# Substitutions in an antibody Fv directed at YesS

Target, from the Trichococcus HTH-type transcriptional regulator YesS: MELARTFEEETKGQQLHQNQVVTEALAIIEKDYRTLSLEMLAQQLGFNKNYLGNLIKKETGDTFKQLLQRQRMLHAHHLLLYSNYSMEEISEEIGYLDTSYFFRSFKKTHGKTPGQIREEALHRDL

Starting Fv: VH: QVQLVQSGAEVKKPGASVKVSCKASGYTFTDFLINWVRQAPGQGLEWMGEINPDDGDTYYDEKFQGRVTMTRDTSISTAYMELSRLRSDDTAVYYCARGEHGVTQPDVYWGQGTTVTVSS VL: DIQMTQSPSFLSASVGDRVTITCRASQSIGSQLAWYQQKPEKAPKRLIYKASTLASGVPSRFSGSGSGTEFTLTISSLQPEDFATYYCQQTYTLPYTFGQGTKLEIK

Predicted starting complex, target first:
């Protein structure tokens, strides 16, 4: 039926557009995680904040906040292993003003404090 | 514009409980921690605890552990602080405050304060 | 808990004076220190965060310095509206303790 094909073509087009939007959103998150908010991301992509937040959740299984936090924690983990940055310096580098919030967020994500991770890495090299 | 509006003054007897509300507007409520700070008459500021409105996670100063409960209702962007087994030295102005969120949102905002008077 | 000790507890000064208030932490807190101003019957207002960064809208006559355990708030030329109580707060680790306060009076 021509109607059935047209509906399928429109549905595929919507899905491809939504996938492209989410792919672009993820690229922006990876690049700008340090300072990005969902409001800024939505404004940059030309979408309603709630719509974009729901679309991200639908397509990735994670909220914008979870994806942002993951990027921050990945970068923090790298700095812990491969730099001599202090905890305060790492916190600021990944976009946290409050070092205590960095500690709590990191421990929630990795199961250990930033200090424990760095200590373990130093002893491994001995 | 960011605004924190607290519930009105309370007069309580020793042994009672008080629950102070803090309604937030002008920002995404779940993105920022809410702190509770009190000030007894003629005294300094005393940090009581905080709540993360996103997941409800809390931290309380040991001085208040066991007597304070901080909660929130994200559907109405409101944080609550409940202090139980009140004593006369709990007489104070109680403030809620929104902390900063990252280097691009460094500003902090305070509610107007809620006077709680505990007297027999 | 980290104890925060301010000095002096009370300070009397004239308009135009340079005023310095100190805050000492019981252990190192890096630069994680804020300064607050509180006027009677008002909520506190943050002046300084991260020891030396001026908050938005705060006059440039306010400045902060220090790291580790010793911190200062300086008002370079005291104005009539600076009559207030000043508090430091460490933001390094929970609980985020305040200093006892410094009451600044105009002579």
């Amino acid at each position: 039926m021509e109607l059935a094909r047209t509906f399928e073509e429109e549905t595929k087009g919507q899905q491809l557009h939504q996938n492209q939007v989410v792919t672009e959103a993820l690229a922006i998150i990876e690049k700008d995680y340090r300072t990005l908010s969902l409001e800024m991301l939505a404004q940059q992509l030309g979408f309603n904040k709630n719509y974009l937040g729901n679309l991200i959740k639908k397509e990735t299984g994670d909220t914008f906040k979870q994806l942002l936090q993951r990027q921050r924690m990945l970068h923090a983990h790298h700095l812990l292993l491969y730099s001599n940055y202090s905890m305060e310096e790492i916190s600021e580098e990944i976009g946290y003003l409050d070092t205590s919030y960095f500690f709590r967020s990191f421990k929630k994500t990795h199961g250990k404090t930033p200090g424990q991770i760095r200590e373990e890495a130093l002893h491994r090299d001995l | 514009q960011v605004q924190l509006v607290q519930s009105g003054a309370e007069v309580k007897k020793p042994g009672a409980s008080v629950k102070v509300s803090c309604k937030a507007s002008g920002y995404t409520f779940t993105d920022f921690l809410i702190n509770w700070v009190r000030q007894a008459p003629g005294q300094g500021l005393e940090w009581m605890g905080e709540i993360n409105p996103d997941d409800g996670d809390t931290y309380y100063d040991e001085k208040f552990q066991g007597r304070v409960t901080m909660t929130r209702d994200t559907s109405i962007s409101t944080a609550y602080m409940e202090l139980s087994r009140l004593r006369s030295d709990d007489t104070a102005v109680y403030y809620c405050a929104r902390g900063e969120h990252g280097v691009t949102q460094p500003d902090v905002y305070w509610g107007q304060g809620t006077t709680v008077t505990v007297s027999s | 808990d980290i104890q925060m000790t301010q000095s002096p507890s009370f300070l009397s000064a004239s308009v135009g004076d340079r005023v310095t208030i100190t805050c000492r932490a019981s252990q190192s807190i890096g630069s994680q220190l804020a300064w607050y101003q509180q006027k009677p019957e008002k909520a506190p207002k943050r002046l300084i965060y991260k020891a030396s960064t001026l908050a938005s809208g705060v006059p440039s006559r306010f400045s902060g310095s220090g790291s580790g355990t010793e911190f200062t708030l300086t008002i370079s030329s005291l104005q009539p509206e600076d009559f207030a109580t000043y508090y430091c707060q460490q933001t390094y680790t929970l609980p985020y303790t305040f200093g006892q306060g410094t009451k600044l009076e105009i002579k």

The site comprised the target's G95–D98 loop and nearby residues, mostly helical, including acidic E88 and E92, aromatic Y101 and F103, and basic K65, R72, R104 and K108. Target residues carry no prefix; H: and L: mark the binder's heavy and light chains, each numbered sequentially. All structures and binding effects were computed rather than measured. Each round was compared with the incumbent, the best design up to that point.

## Round 1: H:V103I

The starting Fv could not be placed reliably on the target, so the contacts of H:V103, in CDR-H3, were unknown. After H:V103I, predicted affinity was higher, and the variant became the incumbent. Isoleucine lay against G95 and L97 and formed a backbone-to-backbone hydrogen bond with G95. Its extra carbon may have helped seat the loop in this particular background.

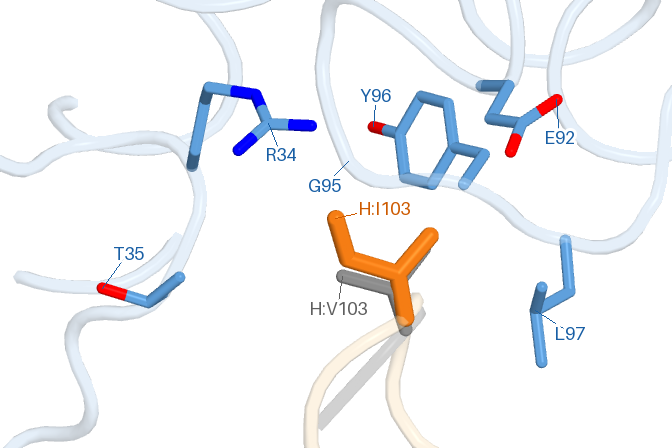
H:V103I near G95 and L97, with the old side chain gray, the new one orange and target residues blue. Throughout, dashed lines are the polar contacts of just the one model drawn; the text goes by what most predictions agree on, which may be fewer bonds.

## Round 2: H:T28K

H:T28, in CDR-H1, hydrogen-bonded to K49. The H:T28K variant's predicted affinity decreased. No dependable complex emerged, although repulsion between the two lysines was a plausible cause.

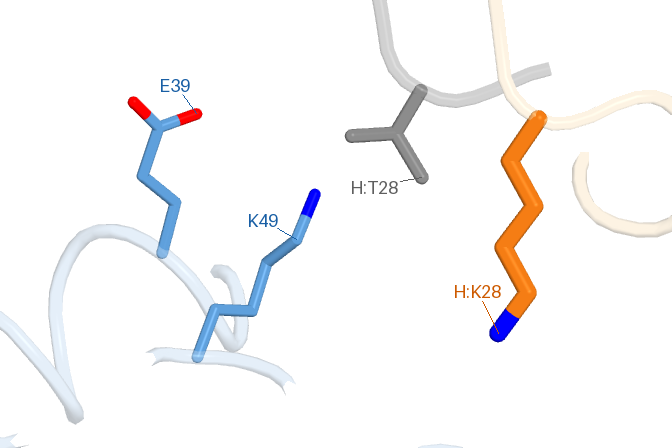
H:T28K with target E39 and K49.

## Round 3: H:G102V

H:G102, in CDR-H3, only grazed G95, Y96 and L97. When H:G102V was introduced, the modelled complex was tighter, and the substitution was kept. Valine packed against Y96, while neighbouring H:H101 gained a main-chain hydrogen bond with L97 and contact with Y101. Replacing flexible glycine probably steadied this stretch alongside the target loop.

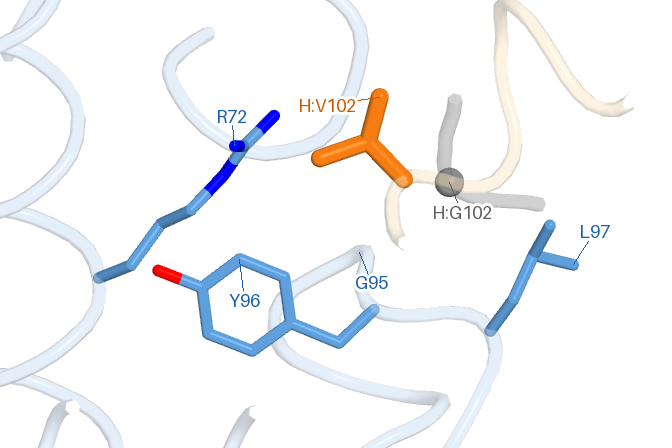
H:G102V with target R72, G95, Y96 and L97.

## Round 4: H:D55N

H:D55, in CDR-H2, formed a salt bridge with K108. In the prediction, H:D55N left the binder about as sticky toward the target as before, and the incumbent stood. Neutral asparagine scarcely reached K108, suggesting that the charge pair contributed little.

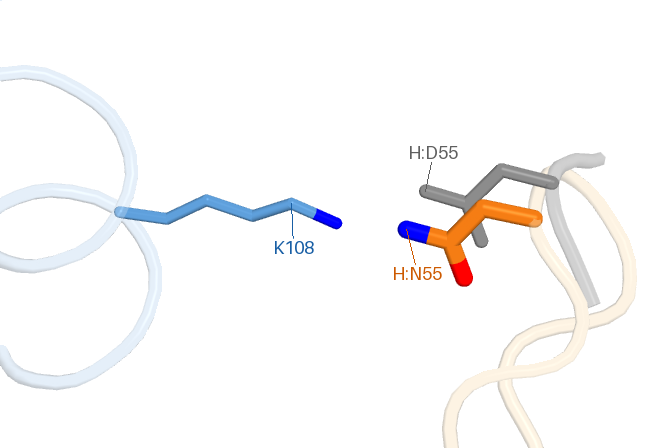
H:D55N with target K108.

## Round 5: L:Y92R

L:Y92, in CDR-L3, rested against T99. For L:Y92R, computed binding showed a loss relative to the incumbent. Arginine merely brushed E88 and S100, and L:Q32 lost its hydrogen bond to the L97 backbone. The tyrosine ring may have helped position that glutamine.

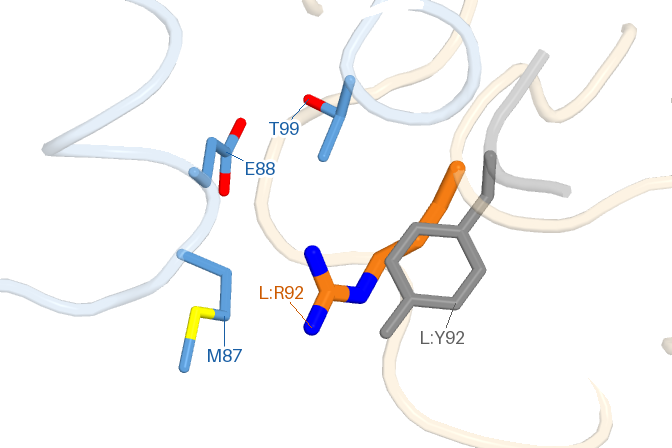
L:Y92R with target M87, E88 and T99.

## Round 6: H:I103L+L:T91N+L:Y92A

H:I103 engaged G95 and L97; in CDR-L3, L:T91 skimmed D98 and L:Y92 packed against T99. In the model, H:I103L+L:T91N+L:Y92A appeared to leave the Fv worse at binding. Leucine preserved the isoleucine's contacts, whereas asparagine only grazed D98 and S100, and alanine T99 and S100. Lost aromatic packing was a possible cause, but no substitution was tested alone.

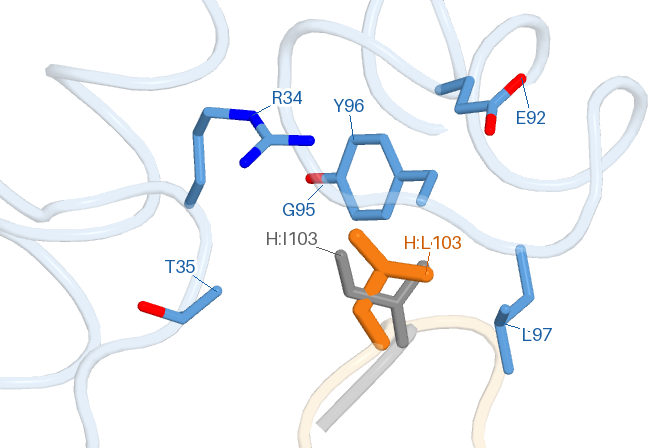
H:I103L with target G95, Y96 and L97.

## Round 7: L:Q32L

L:Q32, in CDR-L1, hydrogen-bonded to the L97 backbone and lay against D98. After L:Q32L, predicted affinity was far lower. The variant had no reliable placement on the target. A leucine side chain cannot form hydrogen bonds, so the substitution probably removed an important polar anchor.

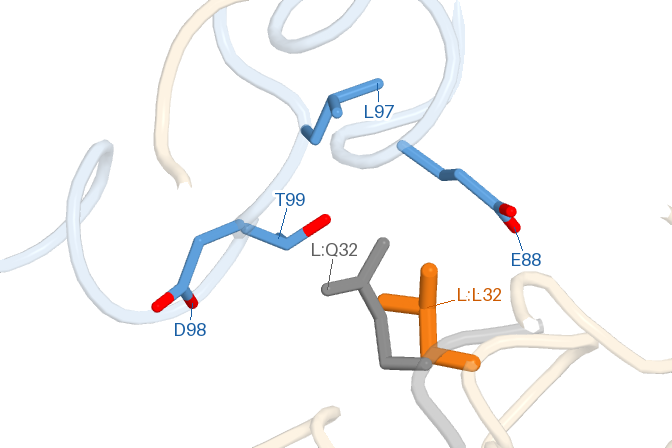
L:Q32L with target E88, L97, D98 and T99.

## Round 8: H:I103V

H:I103 packed against G95 and L97, with a main-chain hydrogen bond to G95. The H:I103V variant's predicted affinity was roughly maintained, and the incumbent kept isoleucine. Valine made the same contacts. With H:V102 now adjacent, the extra carbon apparently mattered less than in round 1.

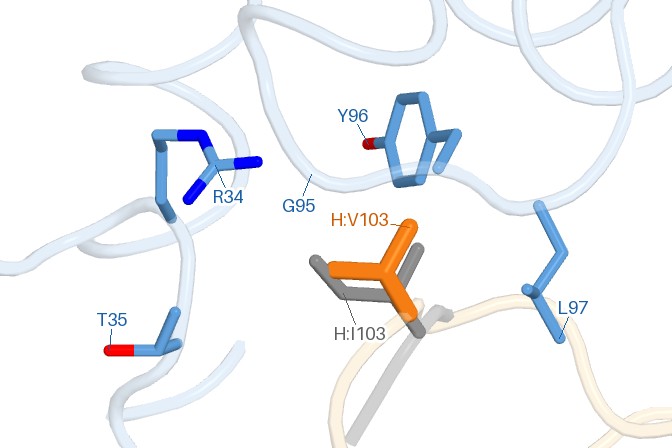
H:I103V with target G95, Y96 and L97.

## Round 9: H:D31A

H:D31, in CDR-H1, made only glancing contact with K65. When H:D31A was introduced, the complex was predicted to be weaker. Its geometry was uncertain. So marginal a contact did not explain the loss, though longer-range attraction to K65 may have mattered.

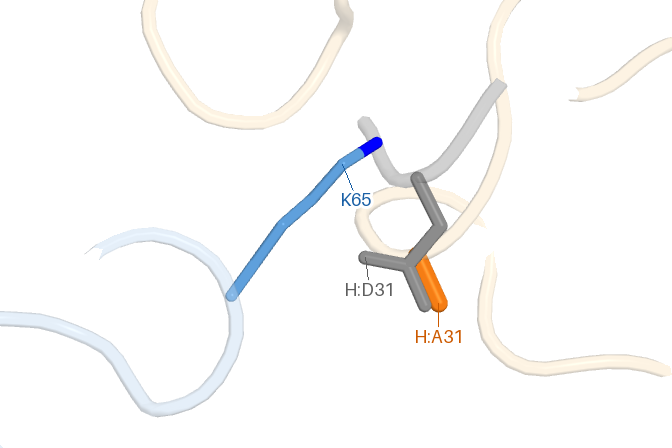
H:D31A with target K65.

## Round 10: L:L94W

L:L94, in CDR-L3, leaned on R104. In the prediction, L:L94W rendered the binder less sticky toward the target. Tryptophan still met R104, and the H:D31 backbone gained a hydrogen bond to K65. These contacts left the decline unexplained.

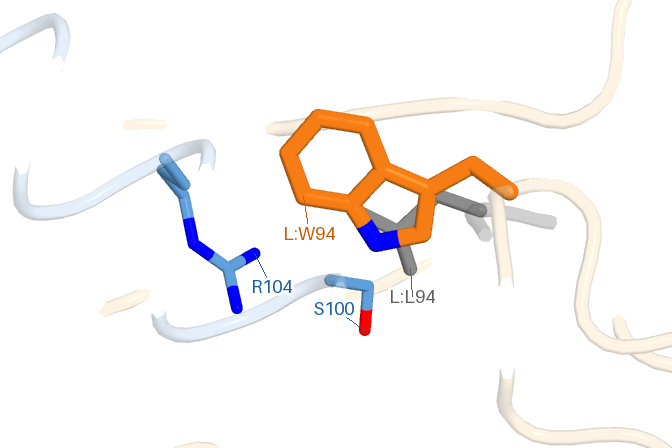
L:L94W with target S100 and R104.

## Round 11: L:Y92K

The incumbent's L:Y92 packed against T99. Binding was computed for L:Y92K, and the result was a loss. Lysine lay against E88 in a salt bridge, and H:V102 gained contact with R72. However, the hydrogen bonds from the L:S31 backbone to E88 and from L:Q32 to the L97 backbone disappeared. As with arginine, replacing the ring seemed to unsettle CDR-L1, and the new charge pair did not compensate.

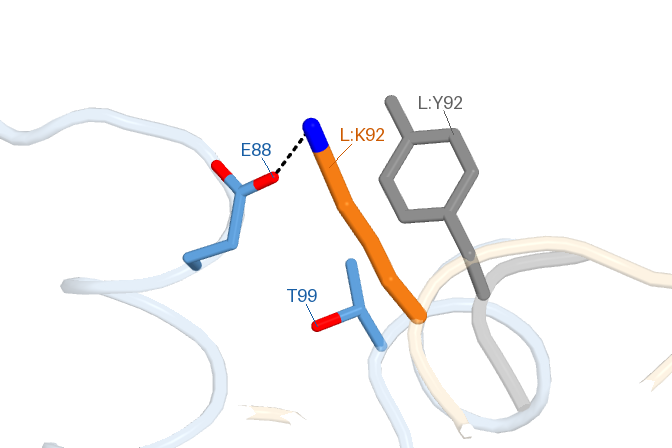
L:Y92K with target E88 and T99.

## Round 12: H:I103W

H:I103 sat against G95 and L97, its backbone bonded to that of G95. In the model, H:I103W appeared to make the Fv a poorer binder. Tryptophan retained those contacts and added a hydrogen bond to the E92 backbone. The contacts offered no explanation, though the bulky ring may have strained the fit.

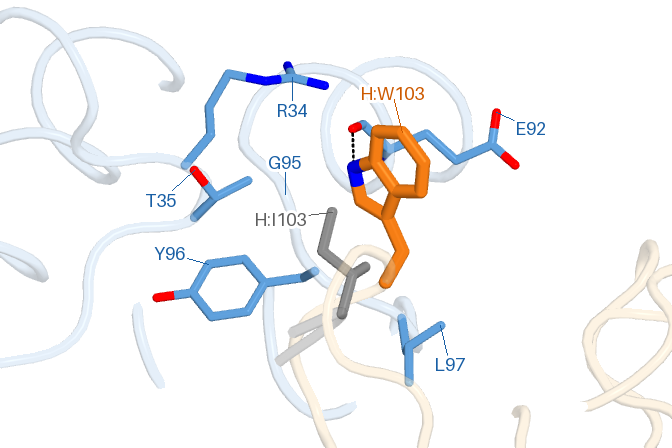
H:I103W with target E92, G95 and L97.

## Round 13: H:E100P+H:H101I

In CDR-H3, H:E100 scarcely reached L97, while H:H101 paired with the L97 backbone and contacted Y101. After H:E100P+H:H101I, predicted affinity was far higher, and both were carried forward.

Proline packed against L97, and isoleucine kept the histidine's contacts while adding Y96. Elsewhere, H:P106 met L97, and hydrogen bonds joined H:T30 to K65 and L:Q32 to T99, although H:V102 lost its packing against Y96. A stiffer, more hydrophobic loop probably suited this nonpolar patch, but the two contributions could not be separated.

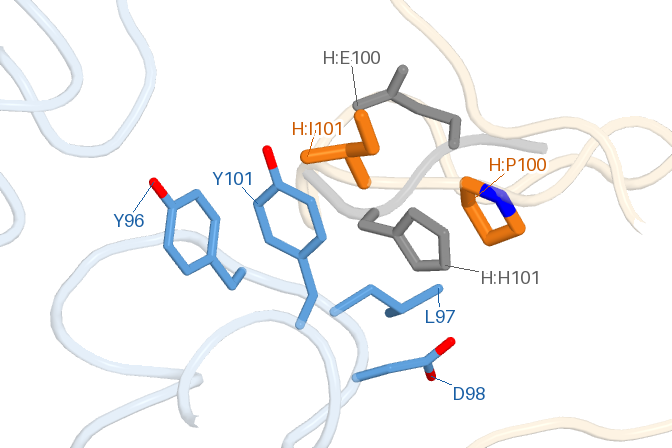
H:E100P+H:H101I with target Y96, L97, D98 and Y101.

## Round 14: H:D54W+H:V102E+L:T93F

H:D54, in CDR-H2, formed a salt bridge with K65. H:V102 now only brushed R72 and G95–L97, and L:T93, in CDR-L3, grazed S100. The H:D54W+H:V102E+L:T93F variant's predicted affinity increased, making it the incumbent.

Tryptophan lay against K65 and Q66, glutamate formed a salt bridge with R72, and phenylalanine met F103. L:L94 gained packing against S100, and L:Y96 a hydrogen bond to D98. The salt bridge from H:E50 to R104 was lost, as were side-chain hydrogen bonds from H:T30 to K65 and L:Q32 to T99. Aromatic packing and the new charge pair plausibly outweighed these losses, though no single substitution could be credited.

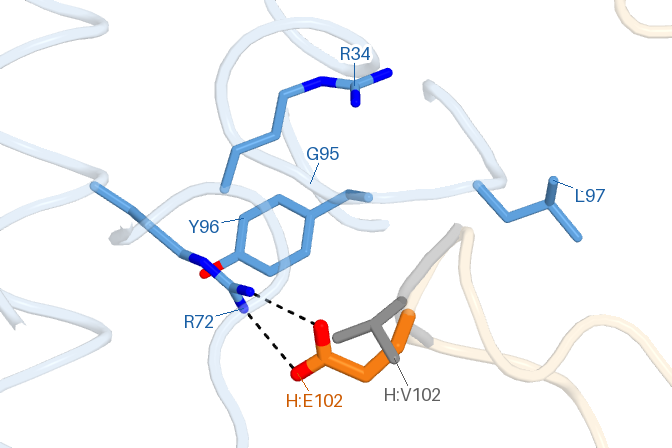
H:V102E with target R34, R72 and G95–L97.

## The resulting design and the target's preferences

The round 14 variant was the best overall, with far better predicted binding than the start. It carried H:D54W+H:E100P+H:H101I+H:G102E+H:V103I+L:T93F.

Final Fv: VH: QVQLVQSGAEVKKPGASVKVSCKASGYTFTDFLINWVRQAPGQGLEWMGEINPWDGDTYYDEKFQGRVTMTRDTSISTAYMELSRLRSDDTAVYYCARGPIEITQPDVYWGQGTTVTVSS VL: DIQMTQSPSFLSASVGDRVTITCRASQSIGSQLAWYQQKPEKAPKRLIYKASTLASGVPSRFSGSGSGTEFTLTISSLQPEDFATYYCQQTYFLPYTFGQGTKLEIK

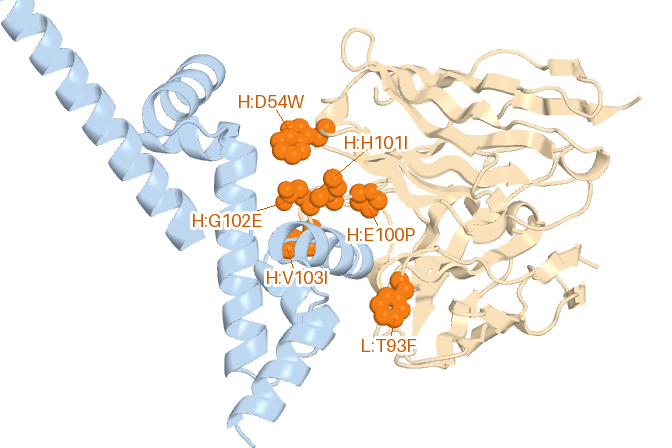
The final complex, with the target pale blue, the binder pale orange and side chains that differ from the start as orange spheres.

The predictions favoured a CDR-H3 that paired with the backbone of G95 and L97 and covered Y96, L97 and Y101 with moderately sized nonpolar side chains: proline at H:100 together with isoleucine at H:101, and isoleucine or valine at H:103. At H:102, valine was preferred to glycine, and glutamate facing R72 succeeded in combination with aromatics at H:54 and L:93. In the light chain, the models favoured a hydrogen-bonding glutamine at L:32 and tyrosine at L:92 against T99.

The predictions argued most strongly against leucine at L:32, and also against basic residues at L:92, lysine at H:28, alanine at H:31, and tryptophan at H:103 or L:94. The charge at H:55 appeared dispensable.